The target was a bacterial PAS fold-4 domain-containing protein.

Target sequence: MVDEVTLRAVLDSLPEEIVLVGPDHVIRYMNRFAKEQYAKEGGEALVGRSIFDCHNERSCALIREAWARLVAGEDETLMSENEKRRLYLRAVRDPQGRLLGYYEWYERLTPRGQPPASPEGGPKAL

Starting minibinder sequence: MSESEKEAKKAREAVVKFIKKAAESYKKEEGETKSLKALFSNLIKLVESLEKASAIDTTFAEDLPYILKVYAKKYGLDFEELKKHFDRVKKELQ

Here is the predicted structure of the unmutated complex.
């Protein structure tokens, strides 16, 4: 039996940022790593703000495009990438499959690049 | 979750359902617009009603074109053409 305190502690122990955003695009939760990573941008004070207040227009359009694909049923959508990392939006769903929001997920690239398991079984390259 | 947040979530789900049905209907009818016209009319009336009741906000309205585009692509439809039908129905209701 796992309570909220323990679940929050697990999230806070991750060496990755977790930023939970609601379907209204408002930041609902940041784990400890995320608060530290974004301390200069406001840290914990970012909770309760629209994610669009923290991004330029191009990034906002990319978020809306990725979000629309999650709304249509995808569980993970590639939003952007560079030579070091890929940024995804990932759906948060309840047991009935209803979309509760999303979070950002960074995948670190290795020298040979190992993509996540392809949902479509596509080519080895990105 | 507050009552206002619960109502906004239900409203978004209803709007998305109508968009999905509109895209499905357009595909099934192979360009005939009879069911599409009715579905877009219902969608527009729903959105207007929800906006007047403050059950949805402007950030959700900004998501609508992106959601329509995804469903158009999902069903192999021309988004620009599907949007033209939507815009025409919207104009006819004014």
């Amino acid at each position: 039996m796992v309570d909220e305190v323990t679940l929050r502690a697990v999230l806070d122990s991750l060496p990755e940022e977790i930023v939970l955003v609601g379907p209204d695009h408002v930041i609902r939760y940041m784990n400890r790593f995320a608060k530290e990573q974004y301390a200069k941008e406001g840290g914990e004070a970012l909770v309760g703000r629209s994610i669009f207040d923290c991004h330029n227009e191009r990034s906002c359009a990319l978020i809306r495009e990725a979000w629309a694909r999650l709304v249509a049923g995808e569980d993970e959508t590639l939003m952007s990438e560079n030579e070091k990392r890929r940024l995804y939006l990932r759906a948060v769903r309840d047991p009935q499959g209803r979309l509760l929001g999303y979070y950002e997920w960074y995948e670190r690239l290795t020298p040979r690049g190992q993509p996540p398991a392809s949902p479509e079984g596509g080519p080895k390259a990105l | 979750m507050s009552e206002s947040e619960k109502e906004a979530k239900k409203a978004r789900e209803a709007v998305v359902k109508f968009i999905k049905k509109a895209a499905e209907s357009y595909k099934k009818e192979e360009g005939e617009t009879k069911s599409l016209k009715a579905l877009f009319s219902n969608l527009i009336k729903l959105v207007e009603s929800l906006e007047k009741a403050s059950a949805i906000d402007t950030t959700f309205a900004e998501d609508l074109p992106y959601i329509l585009k995804v469903y158009a692509k999902k069903y192999g439809l021309d988004f620009e053409e599907l949007k033209k039908h939507f815009d025409r129905v919207k104009k006819e209701l004014q």

Every structure and every effect on binding described here was predicted by computation, not measured.

The first variant combined two binder substitutions, Ala61 to Asn and Val70 to Tyr, and the change was predicted to hurt binding. Both sat in helix 3, where position 61 made no steady target contact before or after. Val70 had rested against target Ala68 and Arg69, whereas the longer tyrosine lay against target Arg69 and Ala72 and hydrogen-bonded to Glu74. Neither substitution could be blamed separately, and the starting design remained the baseline.

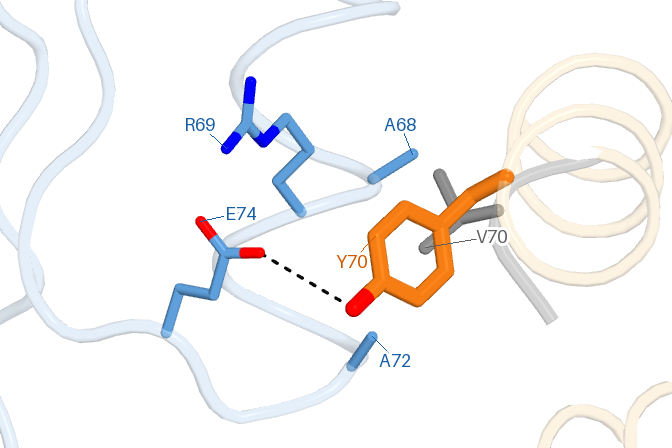
Val70 to Tyr, with the old side chain in gray, the new one in orange, and target Ala68, Arg69, Ala72 and Glu74 in blue. Throughout, dashed lines are the polar contacts of just the one model drawn; a bond that most other predictions lack is treated as absent in the text.

Carrying Val70 to Tyr alone, the binder was expected to be weaker than the baseline. The ring again traded target Ala68 for Ala72, this time without the hydrogen bond, while binder Tyr66 picked up target Ala61. In this pose, compact valine seemed to fit the target helix better.

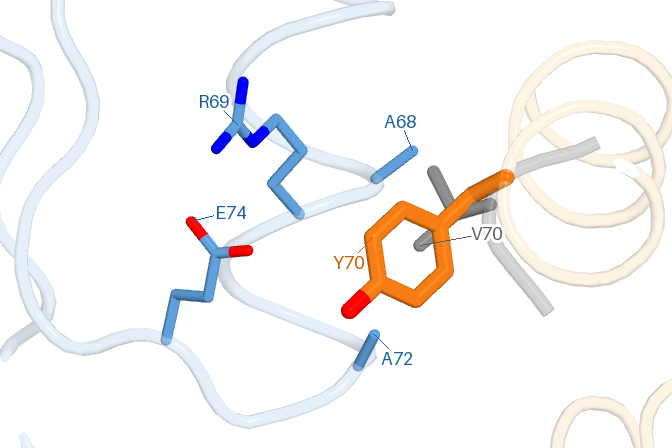
Val70 to Tyr beside target Ala68, Arg69, Ala72 and Glu74.

For Tyr66 to Ser, the computed effect on binding was unfavorable. This helix 3 tyrosine had lain against target Arg64 and Glu65, and with serine the binder could not be placed reliably. An aromatic ring can cover the carbon stems of long charged side chains, which serine was probably too small to do.

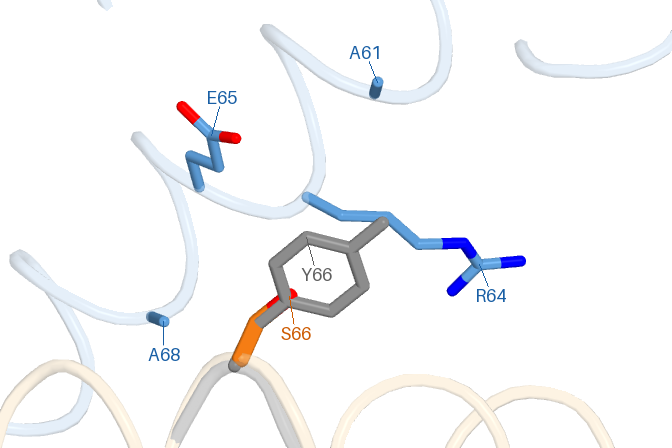
Tyr66 to Ser beside target Ala61, Arg64, Glu65 and Ala68.

The Lys74 to Ala change hurt predicted binding. From helix 3, the lysine had donated a hydrogen bond to the backbone of target Ala72, something a methyl group cannot do. The salt bridge from binder Glu5 to target Arg28 and a hydrogen bond from binder Thr59 to target Arg64 also disappeared, suggesting that the lysine helped steady the wider interface.

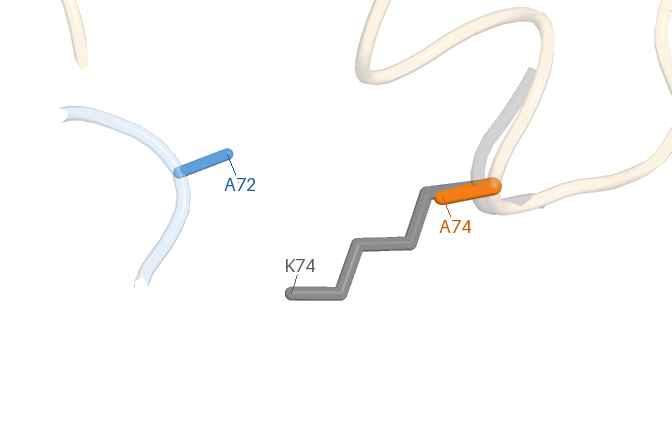
Lys74 to Ala beside target Ala72.

With Val70 to Leu, the binder was predicted to be far weaker than the baseline. Valine's packing against target Ala68 and Arg69 gave way to an uncertain binding arrangement. Both side chains are hydrophobic, so leucine's extra length and different branching may have been hard to accommodate in this design.

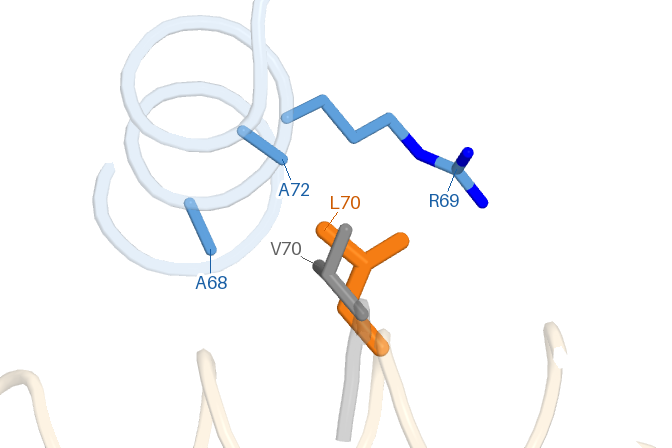
Val70 to Leu beside target Ala68, Arg69 and Ala72.

The modelled effect of Asp63 to Leu was strongly unfavorable. This helix 3 aspartate had formed a hydrogen bond with target His25 and a salt bridge with target Arg64. Leucine's side chain can form neither, which probably explains why no dependable pose emerged.

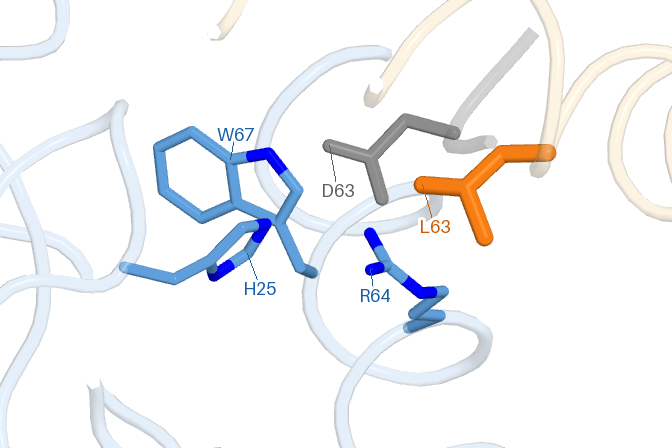
Asp63 to Leu, laid onto the earlier pose, with target His25, Arg64 and Trp67.

Changing Leu46 to Phe together with Val70 to Tyr was predicted to help binding greatly. Leu46, in helix 2, had made no lasting target contact, but phenylalanine packed against target Trp67 and Val71, a hydrophobic surface well suited to an aromatic ring. Binder Tyr70 met target Arg69 and Ala72 and hydrogen-bonded to Glu74. The binder shifted, bringing its Leu50 onto target Pro23 while its Glu5 left target Arg28 and its Val16 left target Val71.

Since Tyr70 alone had been unfavorable, the comparison pointed to Phe46 as the source of the gain, whether by itself or in cooperation with the tyrosine. Both substitutions were carried into the new baseline.

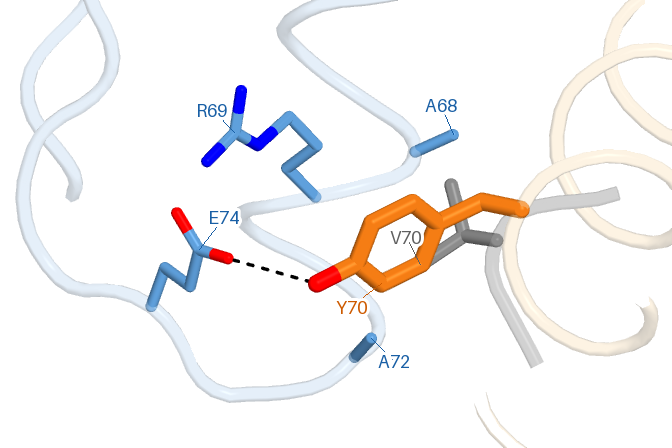
Val70 to Tyr with target Ala68, Arg69, Ala72 and Glu74.

Carrying Val47 to Ile, the binder was computed to be much weaker than this baseline. Neither side chain at this helix 2 position engaged the target, yet the pose moved, taking binder Phe46 off target Trp67 and Val71 and binder Leu50 off target Pro23. The added bulk may have disturbed packing within the binder, and a new salt bridge from binder Lys69 to target Glu65 did not compensate.

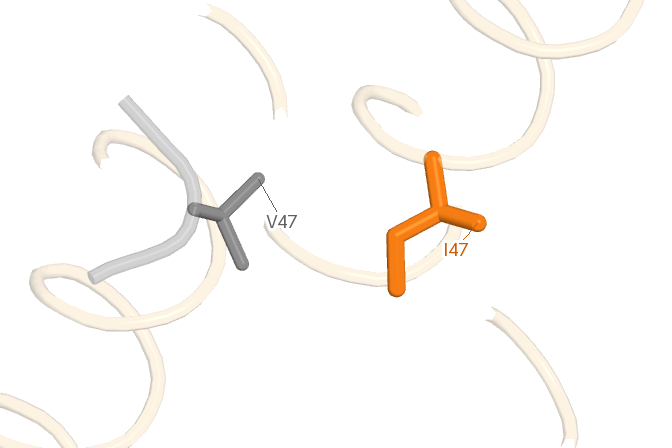
Val47 to Ile, with the old binder laid onto the new pose and no target residue close enough to draw.

For Glu62 to Arg, the predicted effect was strongly unfavorable. The helix 3 glutamate had formed a salt bridge with target Arg64. Arginine still touched that residue but put positive charge beside positive charge. Repulsion plausibly drove the accompanying shift, in which binder Phe46 and Leu50 again lost their packing.

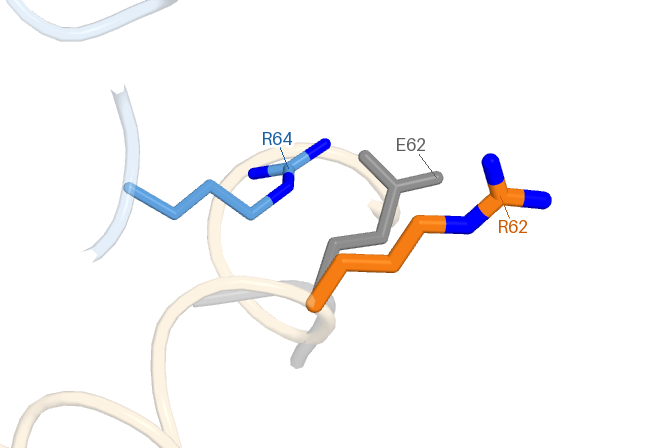
Glu62 to Arg beside target Arg64.

The Phe46 to Trp change badly hurt modelled binding. Tryptophan kept the contact with target Val71 but lost the one with target Trp67. Aromatic character was apparently not enough, and the larger double ring may not have fitted where phenylalanine did.

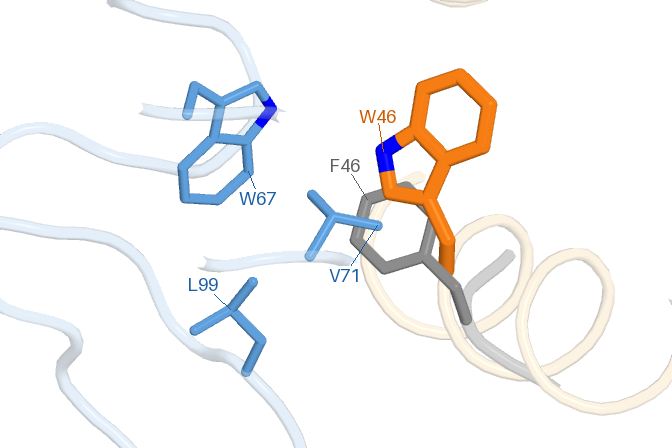
Phe46 to Trp beside target Trp67, Val71 and Leu99.

With Asp63 to Glu, the binder was expected to be far weaker than the baseline. Aspartate had engaged target His25 and Arg64, whereas glutamate left the binder without a well-defined placement, despite having the same charge. Taken with the leucine result, this suggested that the site needed a carboxylate at aspartate's shorter reach.

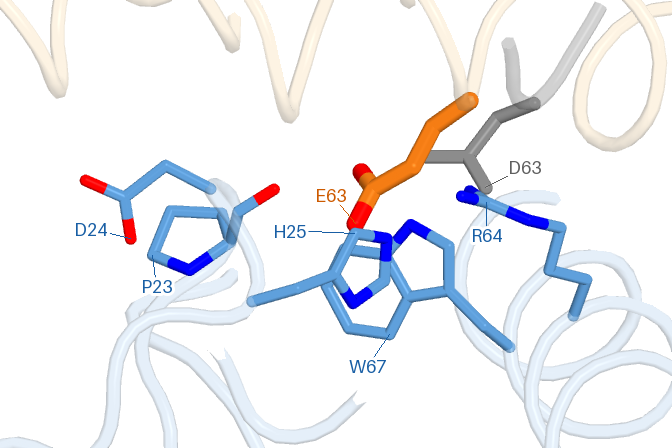
Asp63 to Glu, laid onto the earlier pose, with target Pro23, Asp24, His25, Arg64 and Trp67.

Leu50 to Met had a strongly unfavorable computed effect. From the loop after helix 2, leucine had pressed against target Pro23. Methionine held no stable contact, the pose moved, and binder Phe46 lost target Trp67. Branched leucine may have braced the proline ring better than a flexible chain could.

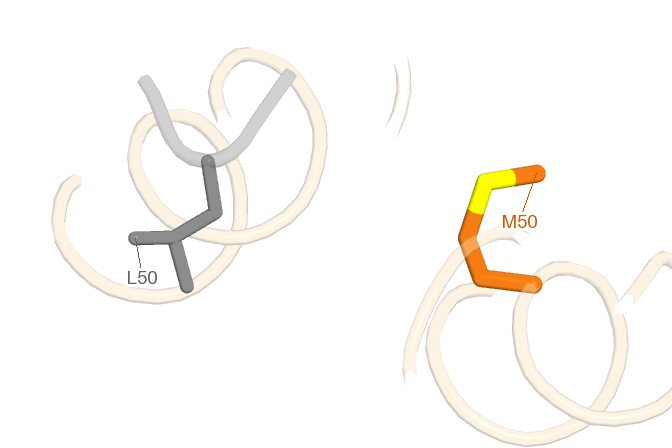
Leu50 to Met, with the old binder laid onto the new pose and no target residue near enough to show.

Changing Glu51 to Ile along with Ala53 to Ser was predicted to hurt binding severely. Position 51, in the loop, and position 53, in helix 3, had no steady target partner before or after. The binder nevertheless shifted, separating its Phe46 from target Trp67 and its Leu50 from target Pro23. The contacts did not reveal why, or which substitution was responsible.

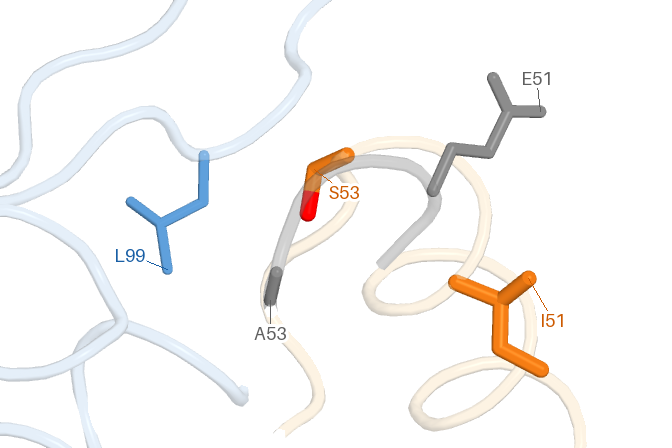
Glu51 to Ile and Ala53 to Ser, with the old binder laid onto the new pose, near target Leu99.

Carrying Lys52 to Asp, the binder was predicted to be stronger than the baseline. The loop lysine had lacked a regular target partner, while aspartate formed a salt bridge with target Arg28. Nearby, binder Glu51 settled against target Arg98, and binder Ser54 gained packing and a hydrogen bond with target Asp24. These gains apparently outweighed the cost of placing the new negative charge near that same Asp24. This variant became the baseline.

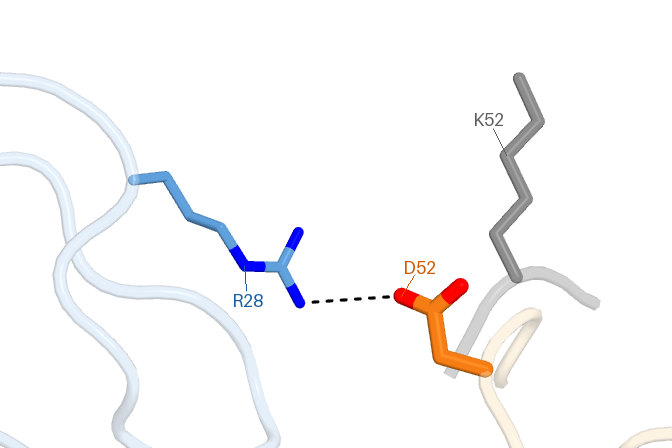
Lys52 to Asp, with the old binder laid onto the new pose, beside target Arg28.

For Tyr70 to Leu, the modelled effect was roughly neutral. Leucine gave up target Ala72 and the hydrogen bond to target Glu74, packing against target Ala68 and Arg69 as valine once had. Leucine here had been very costly in the starting design, so tolerance at this position seemed to depend on the rest of the interface. The baseline kept tyrosine.

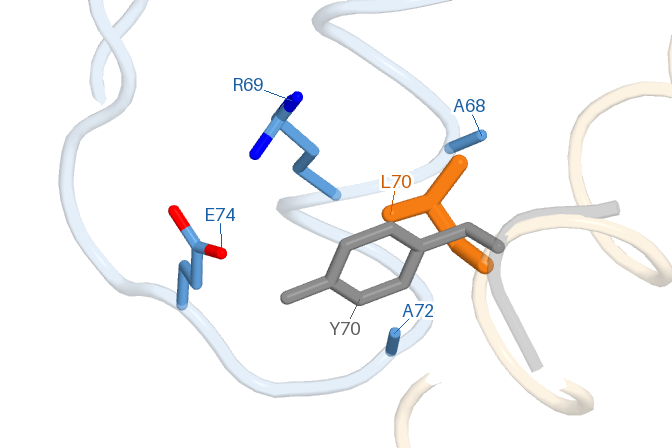
Tyr70 to Leu beside target Ala68, Arg69, Ala72 and Glu74.

The combined change of Ala55 to Asn and Thr58 to Ile hurt predicted binding. In helix 3, Ala55 had nestled against target Pro23 and Asp24, while Thr58 had only grazed target Asp24, His25 and Arg64. Neither replacement kept a steady contact. Binder Asp52 also lost target Arg28, and binder Ser54 lost target Asp24. Asparagine may have been too large for alanine's place, although the substitutions were not tested separately.

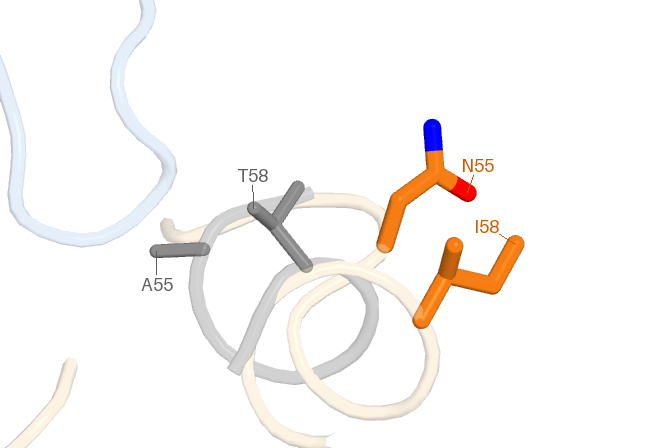
Ala55 to Asn and Thr58 to Ile, with the old binder laid onto the new pose and no target residue close enough to draw.

With Glu51 to Val, the binder was computed to be much weaker than the baseline. In the baseline, this loop glutamate lay against target Arg98 and formed a salt bridge with it. Valine did neither, and the binder moved, pulling its Ser49 from target Arg98 and its Phe46 from target Trp67 and Val71. The lost charge pair probably mattered. However, the earlier variant containing Ile51 had also fared poorly before that bridge existed, so glutamate may have supported the loop's shape as well.

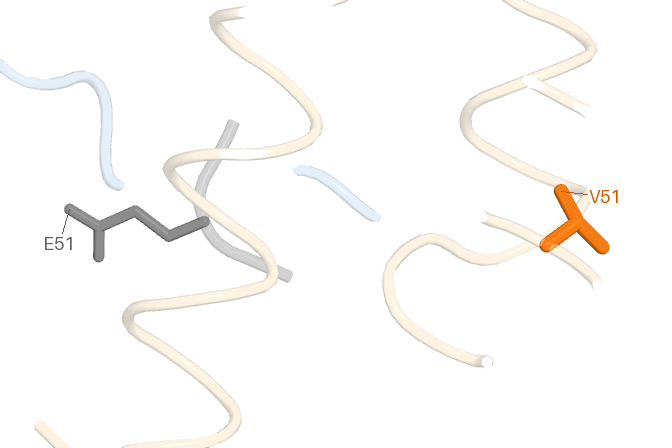
Glu51 to Val, with the old binder laid onto the new pose and no target residue near enough to show.

The best design overall carried Leu46 to Phe, Lys52 to Asp and Val70 to Tyr. It was predicted to bind far better than the starting design, with a confidently modelled interface.

Final sequence: MSESEKEAKKAREAVVKFIKKAAESYKKEEGETKSLKALFSNLIKFVESLEDASAIDTTFAEDLPYILKYYAKKYGLDFEELKKHFDRVKKELQ

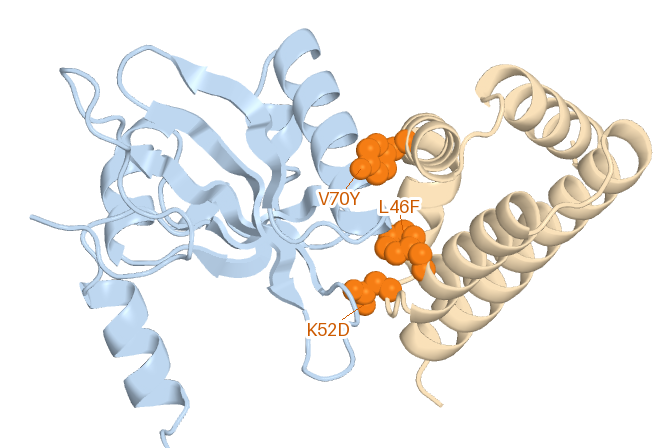
The whole final complex, with the target in pale blue, the binder in pale orange, and side chains that differ from the start as orange spheres.

The predictions favored a binder that combined closely fitted hydrophobic packing with acidic side chains facing the target's arginines. The packing called for phenylalanine at binder position 46 against target Trp67 and Val71, and leucine at 50 against target Pro23. The preferred acids on the binder were Asp63 for target His25 and Arg64, Glu62 near target Arg64, Asp52 for target Arg28, and Glu51 for target Arg98.

Along binder helix 3, the predictions favored keeping the Tyr66 ring over target Arg64 and Glu65, Lys74 as a donor to the backbone of target Ala72, and possibly a small residue at 55. Binder position 70 accepted tyrosine or leucine about equally once Phe46 and Asp52 were present. The changes to avoid in the binder were a positive charge at 62, a longer or nonpolar side chain at 63, a larger ring at 46, and substitutions such as Ile47, Met50 or Val51 that were modelled to draw Phe46 away from target Trp67.